# Fitting a nanobody to an acidic, strand-rich protein surface

The target is the glycoside hydrolase family 43 C-terminal domain-containing protein from Bacteroides caecigallinarum, and the binder is a nanobody. Every structure here is a computed model, and whether a substitution helps, hurts or does nothing is likewise a computational judgment, not a measurement.

Target sequence: MMKLKNYLIWGLLSLFMVSLSSCSDDDKDLGSSSDLVGNWELISSHYYIKINGQIIDEERDFDLGDVIRFNSDGTIYEDGDVAQWSYEGGQIRLEYDGEVNYVPVKSLTSSRLEIEFTEKGTEDGATYEYYENMVYKKISD

Starting binder sequence: QVQLQESGGGLVQPGGSLRLSCAASGSVRKIRLTGWYRQPPGKQREWVATINRKDDTKYADSVKGRFAISRDNAKNTVYLQMNDLKPEDTAVYYCNAIRRYGQSWGQGTQVTVSS

Numbering is sequential along each chain, not an antibody scheme. In the starting model, the binder lies against a surface rich in Asp and Glu, with hydrophobic patches between them. From CDR1, Arg29 and Lys30 form salt bridges in the Asp66/Glu78/Asp79 region, Arg32 reaches Tyr47, Phe62, Tyr130 and Glu132, and Leu33 sits on Ile49, Ile56 and Asp57. In CDR2, Arg53 pairs with Glu59 and Asp63. In CDR3, Arg100 pairs with Glu132 and Tyr101 lies against Leu94 and Asn101. Framework residues Gln1, Gln44 and Trp47 also touch the target.

1. The first mutant carries Y101N, in CDR3. Predicted binding is unchanged, so the parent sequence stays as it was. Tyr101 of the binder rests on target Leu94 and Asn101; Asn101 of the binder makes only slight contact with Tyr7 and Glu78. The pose shifts, and Arg53 loses its salt bridge with Glu59 while Trp47 and Lys58 pick up new packing. Perhaps these changes offset one another, since a smaller polar side chain covers less surface than Tyr.

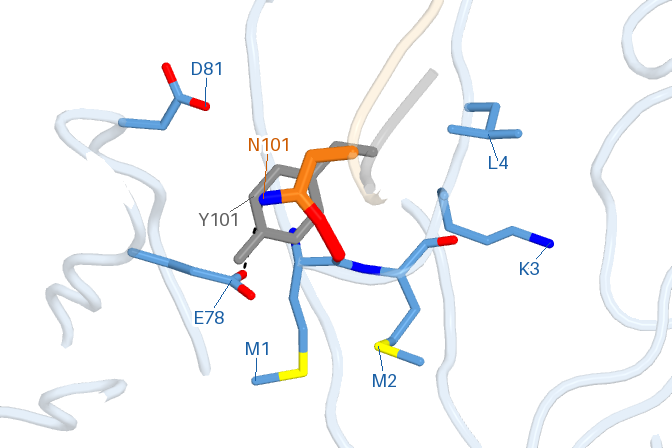
Y101N with target residues Met1 to Leu4, Glu78 and Asp81, the old binder laid onto the new pose; old side chain gray, new one orange, target residues blue. Each close-up shows one of several predicted models, with close polar atoms joined by dashes; the text follows the consensus of the predictions, so the two can differ.

2. This mutant combines S27E/R32S in CDR1 with S104A in CDR3. It is predicted to be tolerated, level with the parent sequence, and is not carried forward. Arg32 gives up its packing on Tyr47 and Phe62, its hydrogen bond to Tyr130 and its salt bridge with Glu132; Ser32 has no lasting contact, nor do Glu27 and Ala104. Elsewhere, Lys30 exchanges Glu78 for Asp81, and Thr50 gains contacts with Ile56. These gains may compensate for the lost charge pairing, but the three substitutions cannot be separated.

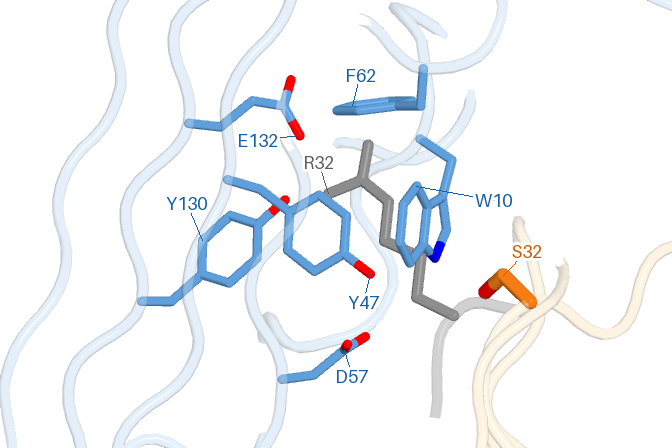
R32S beside target residues Trp10, Tyr47, Asp57, Phe62, Tyr130 and Glu132.

3. Y101V/Q103L/S104F changes three neighboring CDR3 positions. The mutant comes out even with the parent sequence, which is kept. Val101 loses the contacts Tyr101 had with Leu94 and Asn101, while Leu103 gains packing on Tyr7 and Ile9, where Gln103 had none. Phe104, like Ser104 before it, finds no steady partner. The new hydrophobic contact from Leu103 plausibly balances what is lost, including the salt bridge between Lys30 and Glu78.

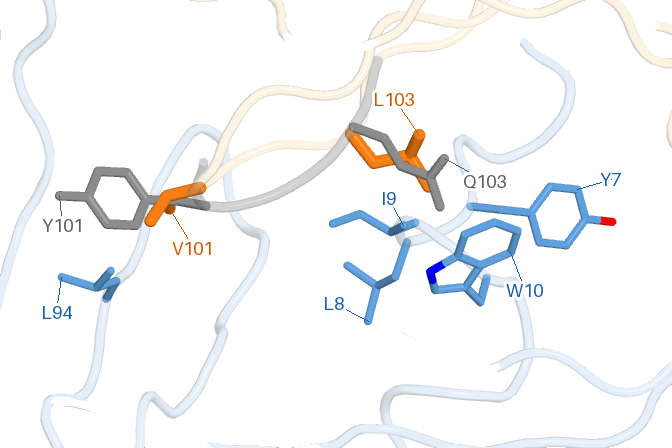
Y101V and Q103L near target residues Tyr7, Leu8, Ile9, Trp10 and Leu94, the old binder laid onto the new pose.

4. L33Y is a single substitution in CDR1. It scores about level with the parent sequence and is not adopted. Tyr33 packs on the same three target residues as Leu33: Ile49, Ile56 and Asp57. The pose does shift, and Arg100 loses its contacts with Glu132 while Gln1 and Ile98 gain packing on Tyr96 and Tyr130. Both side chains can cover a hydrophobic patch, which may be why the swap makes so little difference.

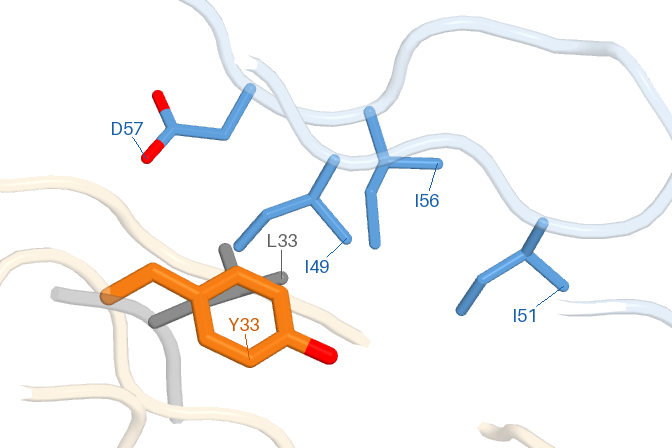
L33Y against target residues Ile49, Ile51, Ile56 and Asp57.

5. R100Y replaces a CDR3 arginine. Predicted binding is reduced, and the parent sequence stands. Arg100 packs on Glu132 and Met134, forms a salt bridge with Glu132 and makes a backbone hydrogen bond to Tyr130. Tyr100 keeps Met134 and gains a hydrogen bond to Glu78, but has no charge to pair with the acidic residues around it, a likely reason for the drop. Arg53 also loses its salt bridge with Glu59 as the pose shifts.

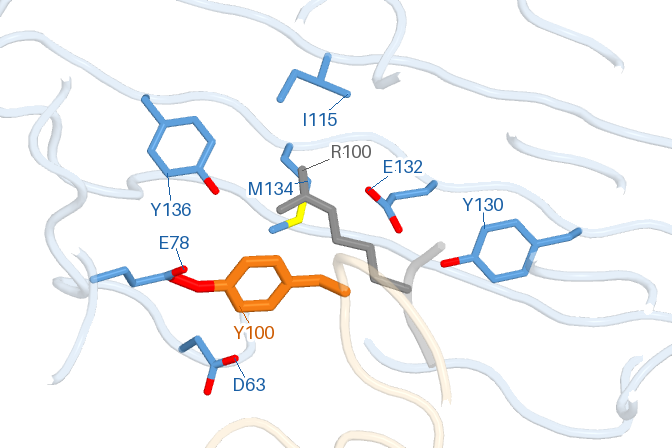
R100Y with target residues Asp63, Glu78, Ile115, Tyr130, Glu132, Met134 and Tyr136.

6. K30S/R32K/Y101H pairs two CDR1 substitutions with one in CDR3. The mutant is predicted to be advantageous, and all three substitutions are carried into the new parent sequence. Ser30 barely reaches Asp79, giving up the salt bridges of Lys30. Lys32 keeps the packing on Tyr47 and Phe62 but not the links to Tyr130 and Glu132. His101 moves from Leu94 and Asn101 to hydrogen bonds with Glu78 and Glu132, plus packing on Val103. Arg100 lets go of Glu132 and now pairs with Asp63, Asp66, Glu78 and Asp79. A polar His suits this acidic setting and may contribute, though no mutant isolates it.

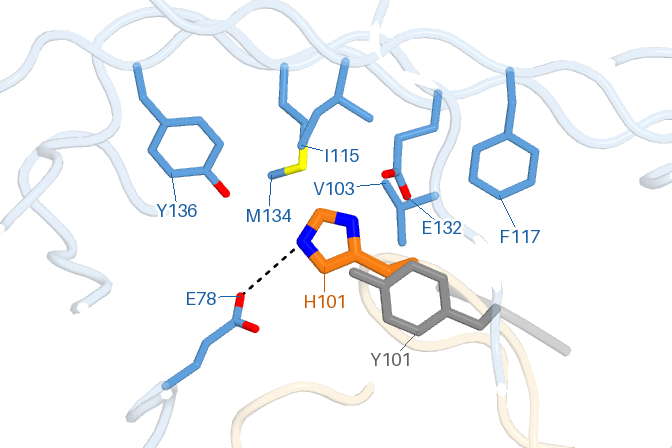
Y101H among target residues Glu78, Val103, Ile115, Phe117, Glu132, Met134 and Tyr136.

7. R29A/K32M/R53Y alters CDR1 twice and CDR2 once. It comes out behind the parent sequence, which is retained. Ala29 loses the salt bridges of Arg29 with Asp66 and Asp79, and Tyr53 loses those of Arg53 with Glu59 and Asp63, packing on Trp10 and Tyr47 instead. Met32 packs on Tyr7, Trp10 and Tyr130. The binder settles in a different pose. Removing three positive charges from an acidic surface is a plausible cause, but the share of each is unknown.

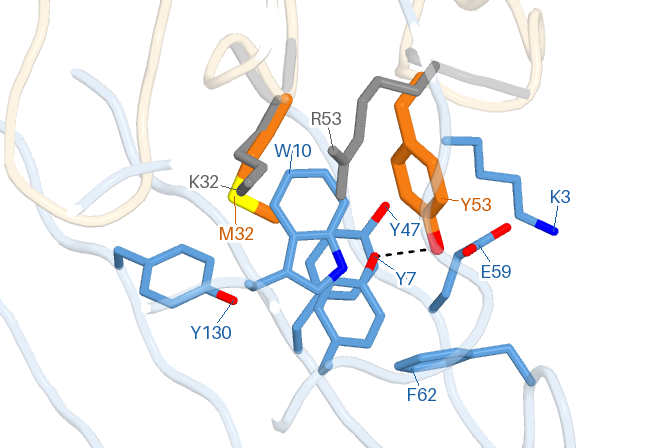
K32M and R53Y near target residues Lys3, Tyr7, Trp10, Tyr47, Glu59, Phe62 and Tyr130, the old binder laid onto the new pose.

8. R99L is a lone CDR3 substitution. Predicted binding is essentially unchanged, and the parent sequence stays. In this parent, Arg99 only grazes Tyr130 and Glu132, and Leu99 only grazes Tyr130. His101 loses a hydrogen bond to Glu132. With so little contact at position 99 to begin with, there is probably little to lose.

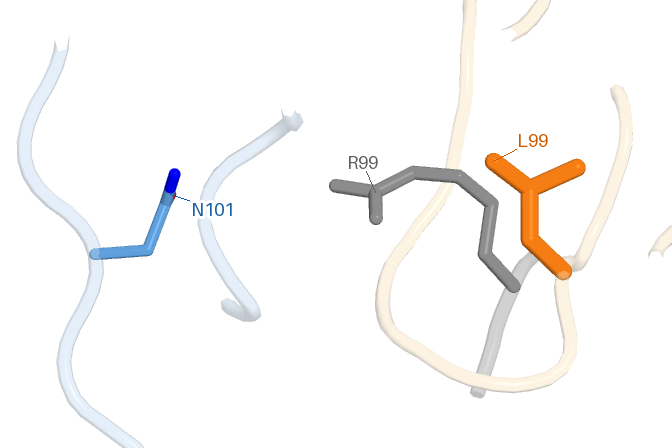
R99L beside target residue Asn101.

9. R29H/T50E/R100S touches all three CDRs. It scores far below the parent sequence and is dropped. The model does not settle on a reliable arrangement, so the new contacts cannot be read. In the parent, Arg29 and Arg100 pair with several Asp and Glu residues, and Thr50 packs on Ile56. Trading two arginines for weaker partners while adding an acid probably works against an acidic target, though the blame cannot be divided.

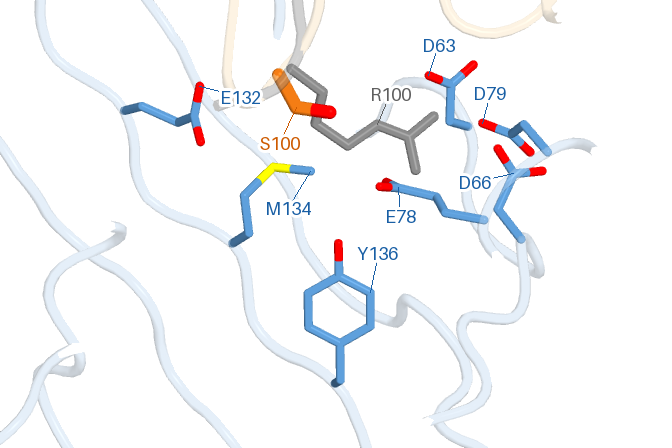
R100S with target residues Asp63, Asp66, Glu78, Asp79, Glu132, Met134 and Tyr136.

10. K32I tests CDR1 position 32 alone. The mutant is predicted to be damaging, and Lys32 remains. Ile32 still packs on Tyr47 and Phe62, so the direct contacts do not explain the result. Around it, the pose shifts, Arg53 loses its salt bridge with Glu59, and Tyr37 loses its packing on Ile9. The loss of a positive charge near acidic residues may matter in this parent.

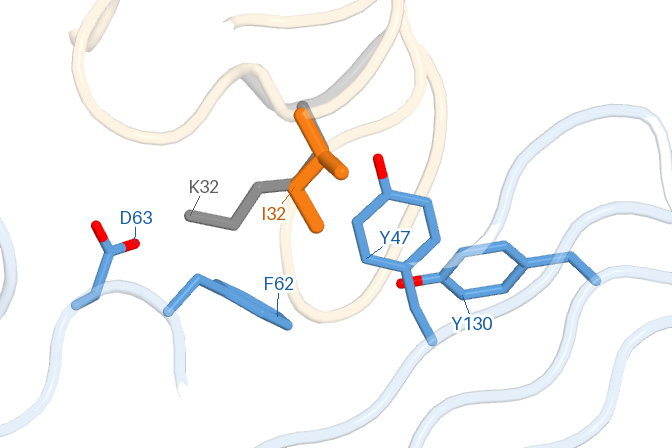
K32I beside target residues Tyr47, Phe62, Asp63 and Tyr130.

11. R29I/R99K/R100Y replaces one arginine in CDR1 and two in CDR3. Predicted binding is greatly reduced, and the parent sequence is unchanged. No dependable pose emerges, so only the parent's contacts can be discussed: Arg29 and Arg100 hold salt bridges with acidic residues, while Arg99 makes slight contact. Ile29 and Tyr100 cannot form such pairs, which fits the drop without proving which substitution drives it.

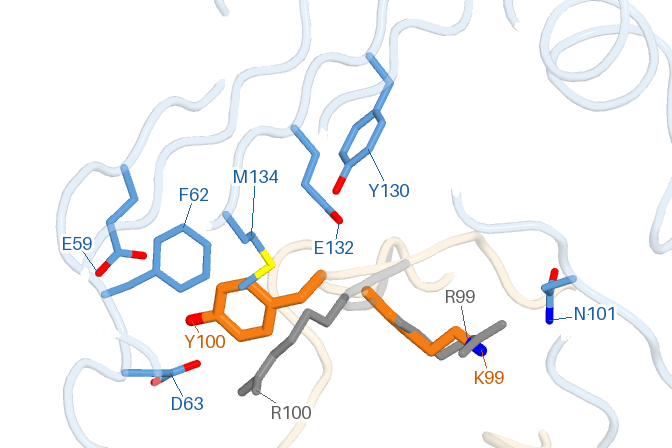
R100Y and R99K near target residues Glu59, Phe62, Asp63, Asn101, Tyr130, Glu132 and Met134, the mutant laid onto the parent's pose.

12. G102R puts a long, charged side chain into CDR3. The mutant comes out far ahead in the prediction, and G102R joins the parent sequence. Gly102 has no lasting contact; Arg102 forms salt bridges with Asp79 and Asp81, a hydrogen bond to Tyr96, and packing on Glu78 and Tyr96. Arg99 now also pairs with Asp81, and Arg100 gains a hydrogen bond to Tyr136 while losing its salt bridge with Glu78. As the only substitution, G102R accounts for the gain, most likely through added charge pairing.

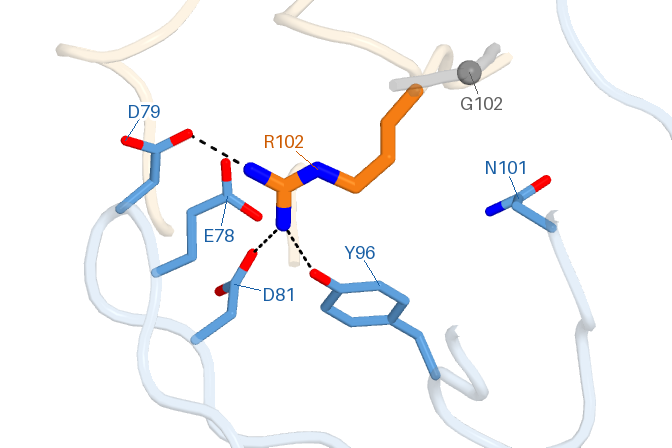
G102R with target residues Glu78, Asp79, Asp81, Tyr96 and Asn101.

13. R102Y revisits the same CDR3 position. It scores far below the parent sequence, so Arg102 stays. Tyr102 packs on Leu94 but has none of Arg102's links to Glu78, Asp79, Asp81 or Tyr96, and His101 loses its packing on Phe117. An uncharged aromatic ring does not appear to replace a positive charge here.

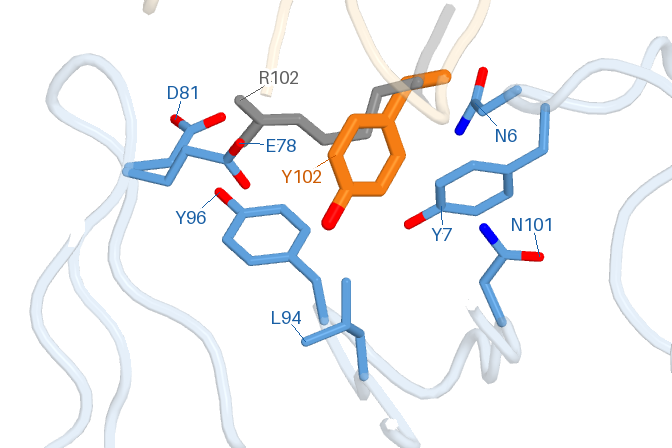
R102Y among target residues Asn6, Tyr7, Glu78, Asp81, Leu94, Tyr96 and Asn101.

14. S30H/R53K/R100V changes one residue in each CDR. The mutant is predicted to be strongly damaging and is set aside. His30 adds hydrogen bonds to Asp66 and Asp79, while Lys53 keeps Asp63 but loses Glu59. Val100 still packs on Phe62 and Met134, yet loses the salt bridges with Asp66 and Asp79 and the hydrogen bond to Tyr136. The missing charge at position 100 is a likely contributor, but the substitutions came together.

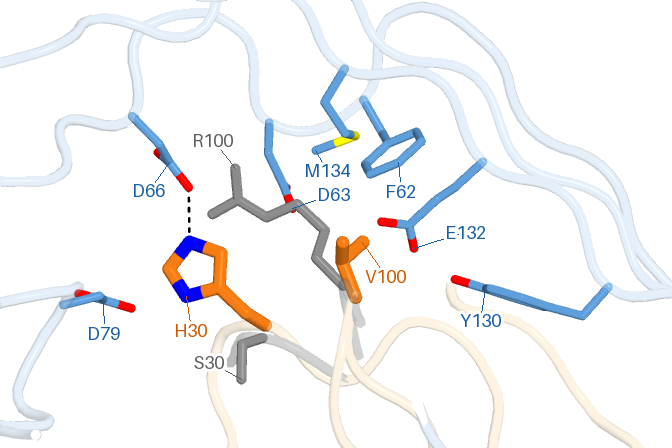
R100V and S30H near target residues Phe62, Asp63, Asp66, Asp79, Tyr130, Glu132 and Met134.

15. S27G/S30N/R102F spans CDR1 and CDR3. Predicted binding is sharply reduced, and the parent sequence is kept. Gly27 loses the hydrogen bonds of Ser27 to Asp81 and to the backbone of Asp79; Asn30 still packs on Asp79. Phe102 packs on Leu94 and Asn101 but loses the salt bridges with Asp79 and Asp81. Arg100 gains pairs with Asp63 and Glu78, evidently not enough to compensate. Lost charge at position 102 probably contributes, as Phe, like Tyr, cannot supply it.

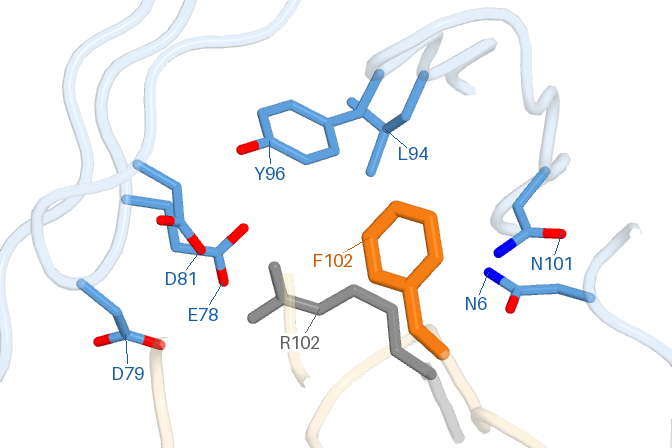
R102F with target residues Asn6, Glu78, Asp79, Asp81, Leu94, Tyr96 and Asn101.

The best design overall is the parent sequence from mutant 12. It carries K30S, R32K, Y101H and G102R and is predicted to bind far better than the starting design.

Final binder sequence: QVQLQESGGGLVQPGGSLRLSCAASGSVRSIKLTGWYRQPPGKQREWVATINRKDDTKYADSVKGRFAISRDNAKNTVYLQMNDLKPEDTAVYYCNAIRRHRQSWGQGTQVTVSS

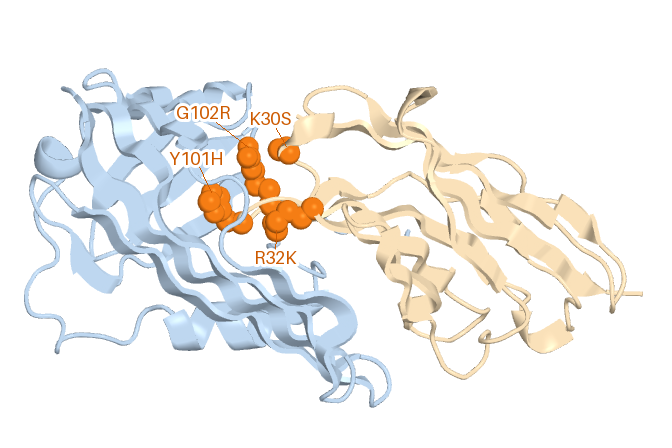
The whole final complex, target pale blue and binder pale orange, with the side chains that differ from the start as orange spheres.

What this target wants, according to the predictions, is positive charge placed precisely in CDR3. Position 102 is the clearest case: Arg greatly outscores both Gly and Tyr there, and Phe appears only in a losing combination. Position 100 also favors Arg; Tyr alone is worse, and Ser, Val and a second Tyr all occur in losing mutants with other changes. At position 101, Asn is tolerated and Val appears in a neutral combination, while His arrives with an improvement it shares with two other substitutions. Position 99 tolerated Leu before Arg102 was present; its later pairing with Asp81 has not been tested.

In CDR1, position 33 needs a side chain that covers Ile56 and its neighbors, and Leu or Tyr will do. Lys is favored over Ile at position 32 in the improved background, although Ser was tolerated there earlier, alongside other changes. In CDR2, Arg53 pairs with Glu59 and Asp63, and both mutants that replace it lose ground, but never on its account alone. The main thing to avoid is trading the arginines at 100 and 102 for uncharged side chains: new hydrophobic packing did not make up for their loss in these predictions.